# Designing a minibinder against a PucR family transcriptional regulator

The target is a PucR family transcriptional regulator from Nocardioides faecalis, possibly just one domain of it.

Target sequence: MPPTFARIRRDLGRLLAGDGSLATAAVPGEAGQLREVLVVPLTVRSHTADDAEIRLLIEATVSHAHGGRIDRAELERIALGVVVPAAAAWVRRHPLSELQTAIDANPTLPAVEETARDQVAALGGDLVALTLVAGEHLLLSPSAEVIDGAR

Starting binder: SEFEEEFKEIFELFKKALAKIGKKIDKAIKNKEKDIKEIEQMLNKLYILFKQLVKEYKKNGGDGEMDKEIKKLRNEFKKIMWKLWRYEEDLDSQ

Every structure and binding effect described here is computed, not measured.

## Design 1: p.Leu13Glu and p.Trp82Leu

Binder Leu13 rests on target Leu12, and binder Trp82 on target Leu138. The predicted effect of these substitutions on binding, judged against the starting binder, is neutral, so neither is kept. Glu13 forms a salt bridge with target Arg9, and Leu82 meets target Glu136. Losses elsewhere, including binder Glu40's salt bridge to target Arg55, may offset the gain.

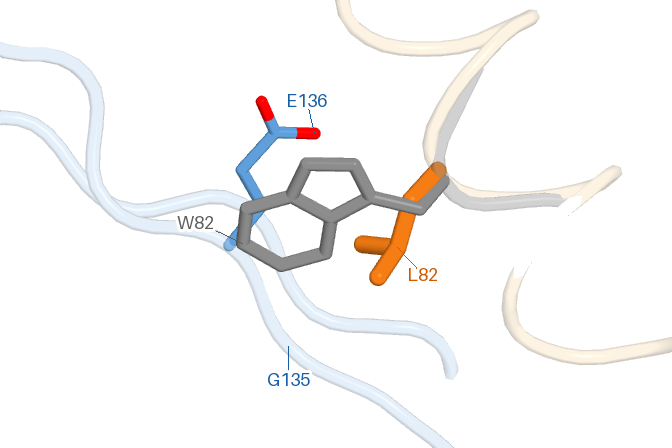
p.Trp82Leu near target Gly135 and Glu136, with the old binder superimposed on the new pose (old side chain gray, new orange, target blue). Each close-up shows one of several predicted models, with close polar atoms joined by dashes; a bond that most other predictions lack is treated as absent in the text.

## Design 2: p.Ala17Ile and p.Lys78Val

Binder Ala17 touches target Leu16, while binder Lys78 has no lasting contact. If these substitutions are made, the binder is predicted to bind about equally well, and both are dropped. Ile17 reaches target Leu12 as well as Leu16, and Val78 grazes target Leu138. The added packing may be cancelled by losses, such as binder Met42 leaving target Leu15.

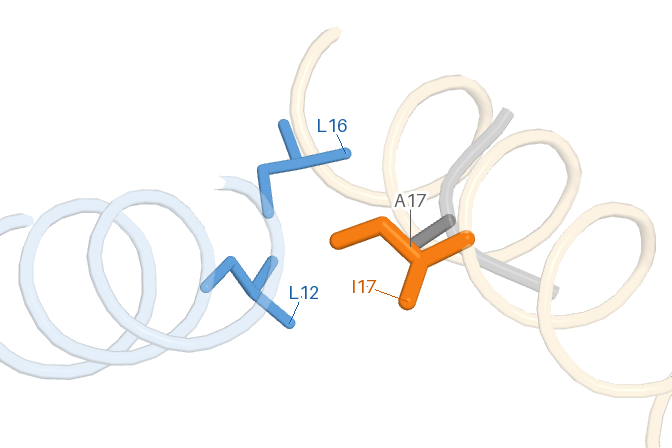
p.Ala17Ile beside target Leu12 and Leu16.

## Design 3: p.Ile48Val and p.Trp85Phe

Binder Ile48 lies against target Val133, and binder Trp85 against target Ile54 and Arg55. In simulations, this variant is predicted to bind less favorably than the running best and is discarded. Val48 retains its partner, but Phe85 moves to target Arg45. Both side chains are smaller, so either may cover less surface.

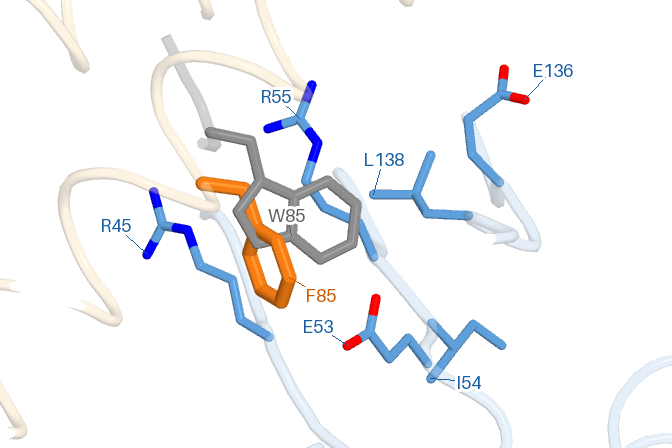
p.Trp85Phe among target Arg45, Ile54 and Arg55.

## Design 4: p.Ala17Val and p.Lys45Gln

Binder Ala17 contacts target Leu16. Binder Lys45 packs against target Leu15 and Leu22 and hydrogen-bonds to the backbone of target Gly20 and Ser21. Predicted binding after these substitutions is stronger, making this the running best.

Val17 spans target Leu12, Leu15 and Leu16, while Gln45 keeps the Leu15 contact and Gly20 bond. Valine may fit the leucine patch well, and glutamine offers a hydrogen bond without placing a charge beside it. Their contributions cannot be separated.

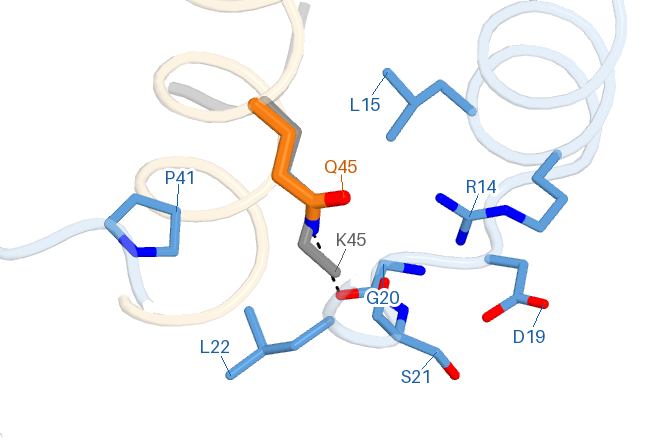
p.Lys45Gln near target Leu15, Gly20, Ser21 and Leu22.

## Design 5: p.Ile10Asn and p.Gln45Asp

Binder Ile10 sits on target Phe5, and binder Gln45 engages target Leu15 and Gly20. The computed effect on binding is a large reduction, so the running best stands. The complex can no longer be modelled reliably. Plausibly, polar asparagine suits the aromatic ring poorly, or short, charged aspartate cannot donate glutamine's hydrogen bond.

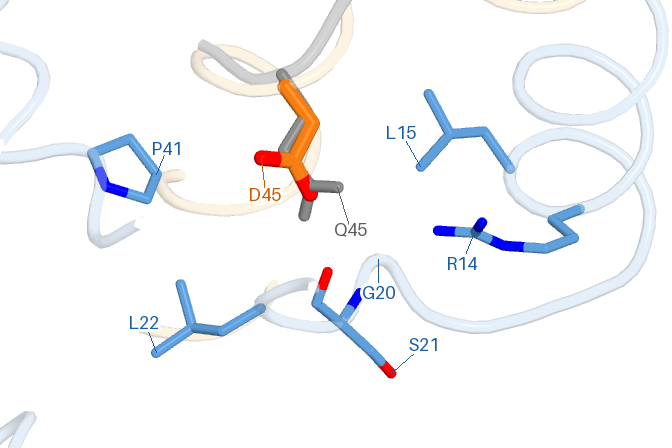
p.Gln45Asp with target Leu15, Gly20 and Leu22.

## Design 6: p.Gln52His, p.Asn60Leu and p.Trp82Ala

Binder Gln52 hydrogen-bonds to target Arg7, binder Asn60 has no stable partner, and binder Trp82 contacts target Glu136 and Leu138. With all three substitutions, the binder is expected to bind better, and this becomes the running best.

His52 bonds to target Glu59 instead, Leu60 settles against target Pro2 and Phe5, and Ala82 loses contact. The new bond or nonpolar packing may explain the gain, and the tryptophan appears dispensable.

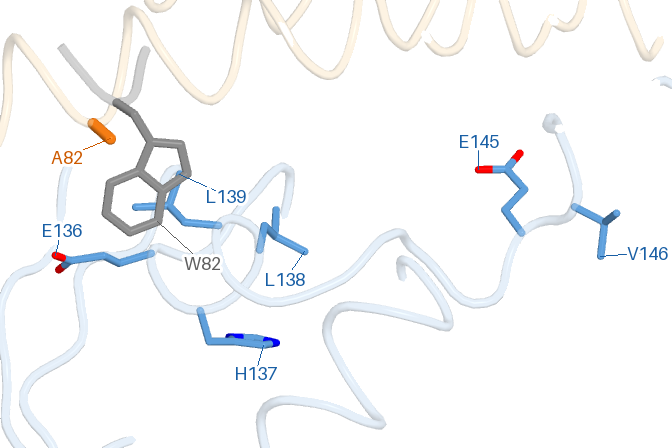
p.Trp82Ala near target Glu136 and Leu138.

## Design 7: p.Phe3Leu and p.Tyr57Phe

Binder Phe3 packs against target Phe5, which binder Tyr57 only brushes. In simulations, this variant is predicted to bind about as favorably as the running best and is not retained. Leu3 and Phe57 both contact that ring, but binder Leu60 lets go of it, suggesting that packing is merely redistributed.

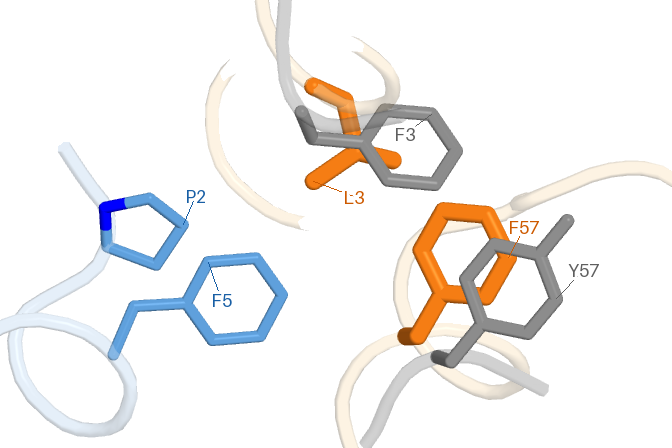
p.Phe3Leu and p.Tyr57Phe around target Pro2 and Phe5.

## Design 8: p.Glu56Asp and p.Glu88Arg

Binder Glu56 lies against target Thr4 and Phe5, and binder Glu88 forms a salt bridge with target Arg55. Modelled binding after these substitutions is far weaker, and both are dropped.

Asp56 hydrogen-bonds to target Thr4, but Arg88 finds no partner. The binder shifts, and its Asn44 loses a hydrogen bond to target Thr43. Reversing the charge opposite an arginine is the likelier cause.

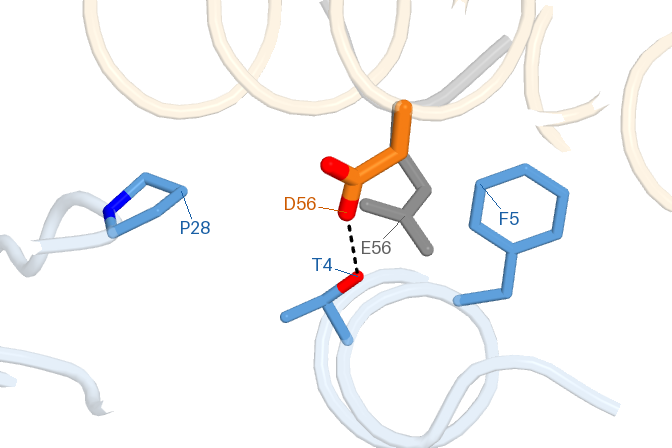
p.Glu56Asp near target Thr4 and Phe5, with the old binder superimposed on the new pose.

## Design 9: p.Leu46Val and p.Leu49Ile

Binder Leu46 contacts target Leu15, and binder Leu49 contacts target Ile8, Asp11 and Leu12. The predicted effect on binding is a reduction, so the leucines stay. Val46 scarcely reaches Leu15, Ile49 loses Asp11, and binder Val17 also leaves Leu15. Side chains that branch near the backbone probably fit this helix-to-helix contact less well.

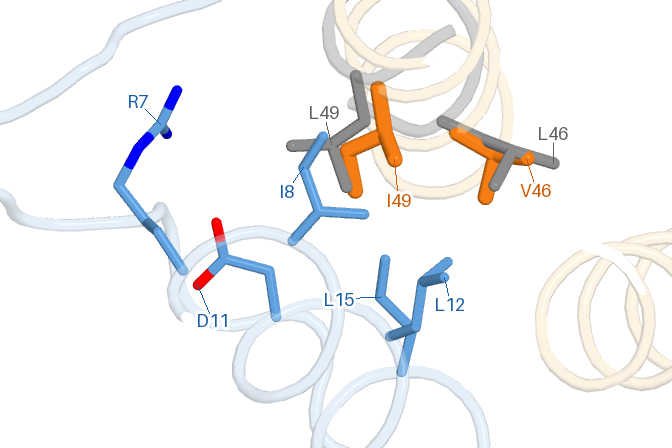
p.Leu49Ile and p.Leu46Val facing target Ile8, Asp11, Leu12 and Leu15.

## Design 10: p.Phe14Ser and p.Glu56Asp

Binder Phe14 rests on target Ile8 and Leu12, and binder Glu56 on target Thr4 and Phe5. If these substitutions are made, the binder is predicted to bind better, giving a new running best.

Asp56 both packs against and hydrogen-bonds to Thr4, which may help. Ser14 only grazes Leu12, and the contacts do not explain why losing the ring is tolerated. Since Asp56 is accommodated here, p.Glu88Arg looks more clearly responsible for design 8's outcome.

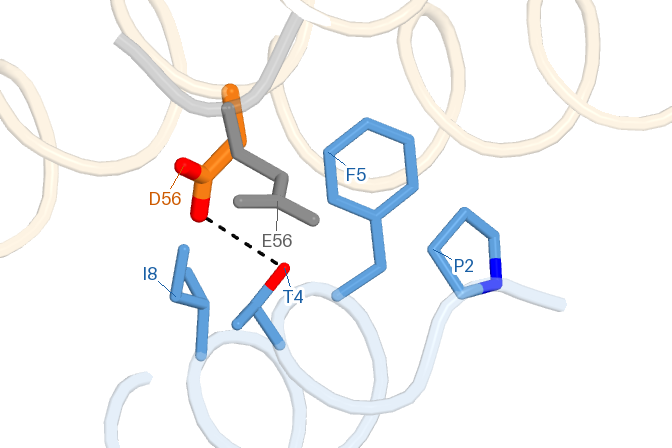
p.Glu56Asp beside target Thr4 and Phe5.

## Design 11: p.Ile10Val and p.Glu89Tyr

Binder Ile10 touches target Phe5 and Arg9, while binder Glu89 sits near the like-charged target Glu53. In simulations, this variant is expected to bind about as favorably as the running best, which is unchanged. Val10 keeps only Arg9, and Tyr89 packs against Glu53. Relief of repulsion may balance the lost Phe5 contact.

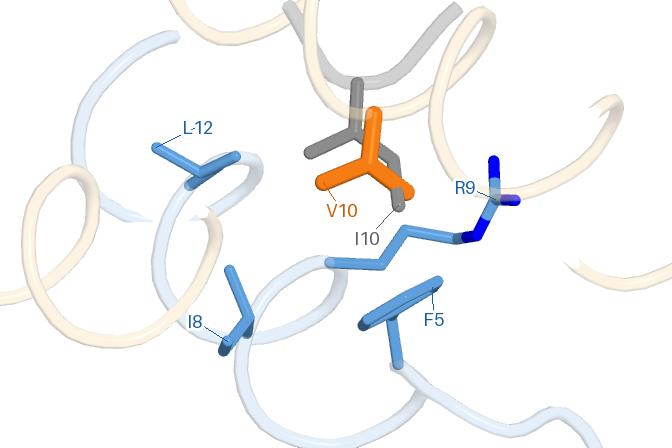
p.Ile10Val near target Phe5 and Arg9.

## Design 12: p.Glu33Lys and p.Gln41Phe

Binder Glu33, in a loop, has no regular target contact, and binder Gln41 lies on target Leu22. Predicted binding after these substitutions is weaker, and neither is kept. Lys33 also stays clear of the target, while Phe41 trades Leu22 for target Glu76, probably a poor partner for a nonpolar ring.

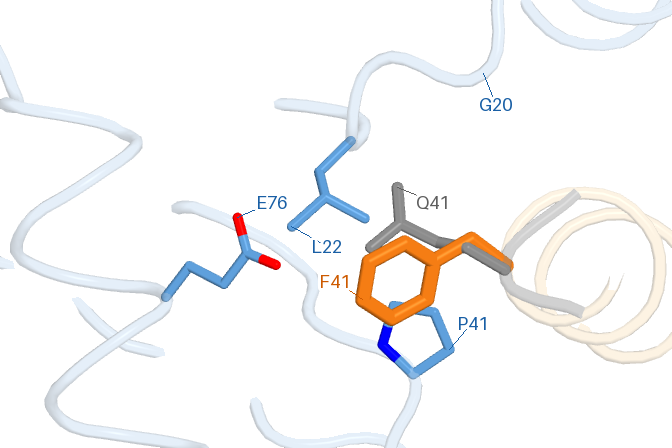
p.Gln41Phe near target Leu22 and Glu76.

## Design 13: p.Asp63Ser and p.Lys79Ser

Neither binder Asp63, in a loop, nor binder Lys79, in the third helix, consistently touches the target. The computed effect on binding is essentially neutral, and the running best stands. Neither serine engages the target, which likely explains the result.

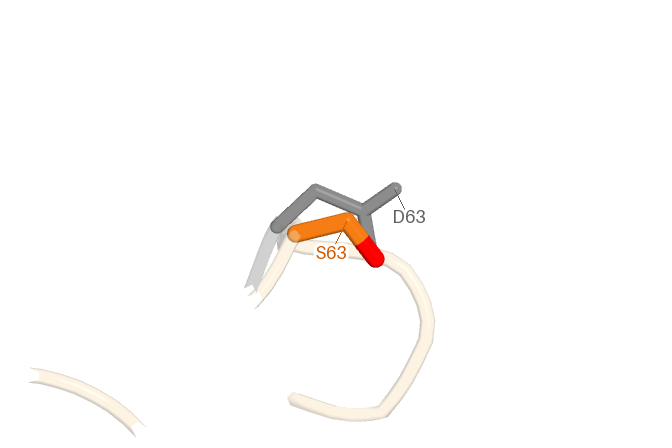
p.Asp63Ser, with no target residue close enough to draw.

## Design 14: p.Gln41Phe and p.Glu89Tyr

Binder Gln41 contacts target Leu22, and binder Glu89 neighbors target Glu53. With these substitutions, the binder is expected to bind worse, so both are discarded. Tyr89 packs against target Glu53 and Leu138, but Phe41 only skims target Pro41 and Glu76. Read alongside designs 11 and 12, this points to the phenylalanine.

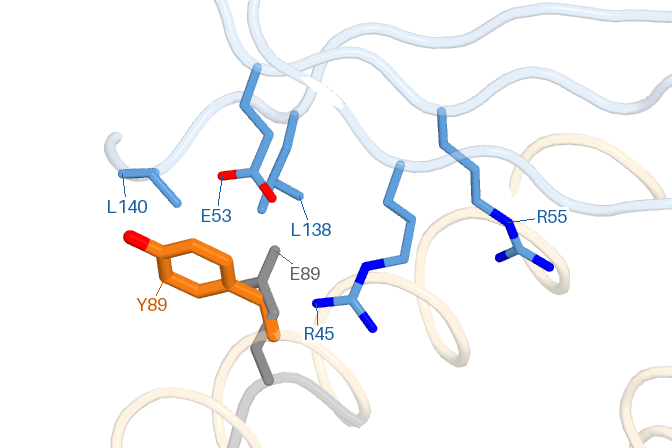
p.Glu89Tyr near target Glu53 and Leu138.

## Design 15: p.Gln45Asn, p.Ile48Val and p.Lys78Glu

Binder Gln45 contacts target Leu15, Leu22 and Pro41 and bonds to the Gly20 backbone. Binder Ile48 touches target Pro41, Glu59 and Val133, while binder Lys78 has no steady partner. In simulations, this variant is predicted to bind far less favorably than the running best and is dropped.

Asn45 keeps Leu15 and the hydrogen bond but loses Leu22 and Pro41. Val48 retains its partners, and Glu78 just reaches the like-charged target Glu136. Shortening residue 45 may be costly, as in design 5, though Val48 also appeared in design 3's predicted decline.

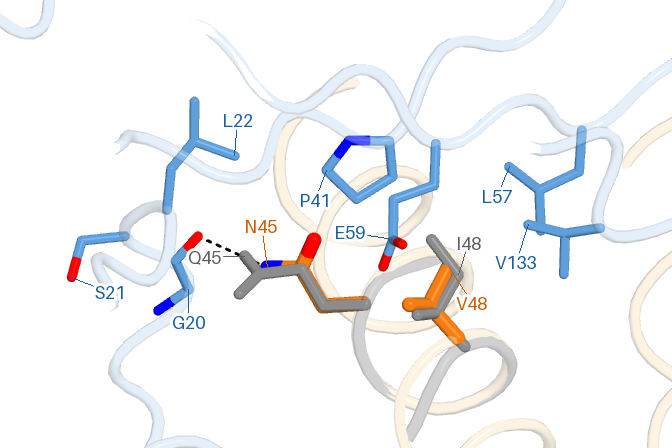
p.Gln45Asn and p.Ile48Val among target Gly20, Leu22, Pro41, Glu59 and Val133.

## What the predictions favor

Design 10 is the best overall, with a confidently modelled interface and far better predicted binding than the start. It carries p.Phe14Ser, p.Ala17Val, p.Lys45Gln, p.Gln52His, p.Glu56Asp, p.Asn60Leu and p.Trp82Ala.

Final binder: SEFEEEFKEIFELSKKVLAKIGKKIDKAIKNKEKDIKEIEQMLNQLYILFKHLVKDYKKLGGDGEMDKEIKKLRNEFKKIMAKLWRYEEDLDSQ

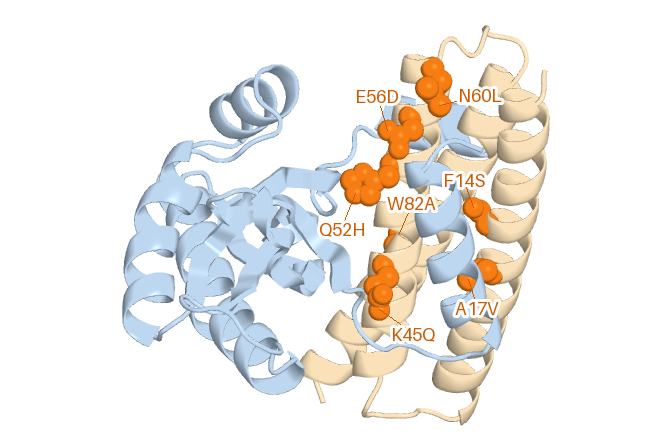
The final complex, with the target pale blue, the binder pale orange and substituted side chains as orange spheres.

The predictions favor nonpolar cover for the target helix bearing Phe5, Ile8, Leu12, Leu15 and Leu16, supplied by binder Phe7, Ile10, Val17, Leu46, Leu49 and Leu53, with Leu60 reaching target Pro2. Glutamines at binder positions 41 and 45 suit the loop around target Gly20 and Leu22. Against the target's strands, binder Ile48 and Trp85 provide bulk.

Favored polar pairings join binder Asn44, His52 and Asp56 to target Thr43, Glu59 and Thr4, respectively, and acidic binder residues 9, 88 and 92 to target Arg9, Arg55 and Arg45. Large aromatics seem unnecessary at binder positions 14 and 82.

Because substitutions came in groups, the cautions are inferences: the predictions argue against a positive charge at binder position 88, phenylalanine at 41, shorter side chains at 45, and trimming or rebranching the packing residues at 46, 48, 49 and 85.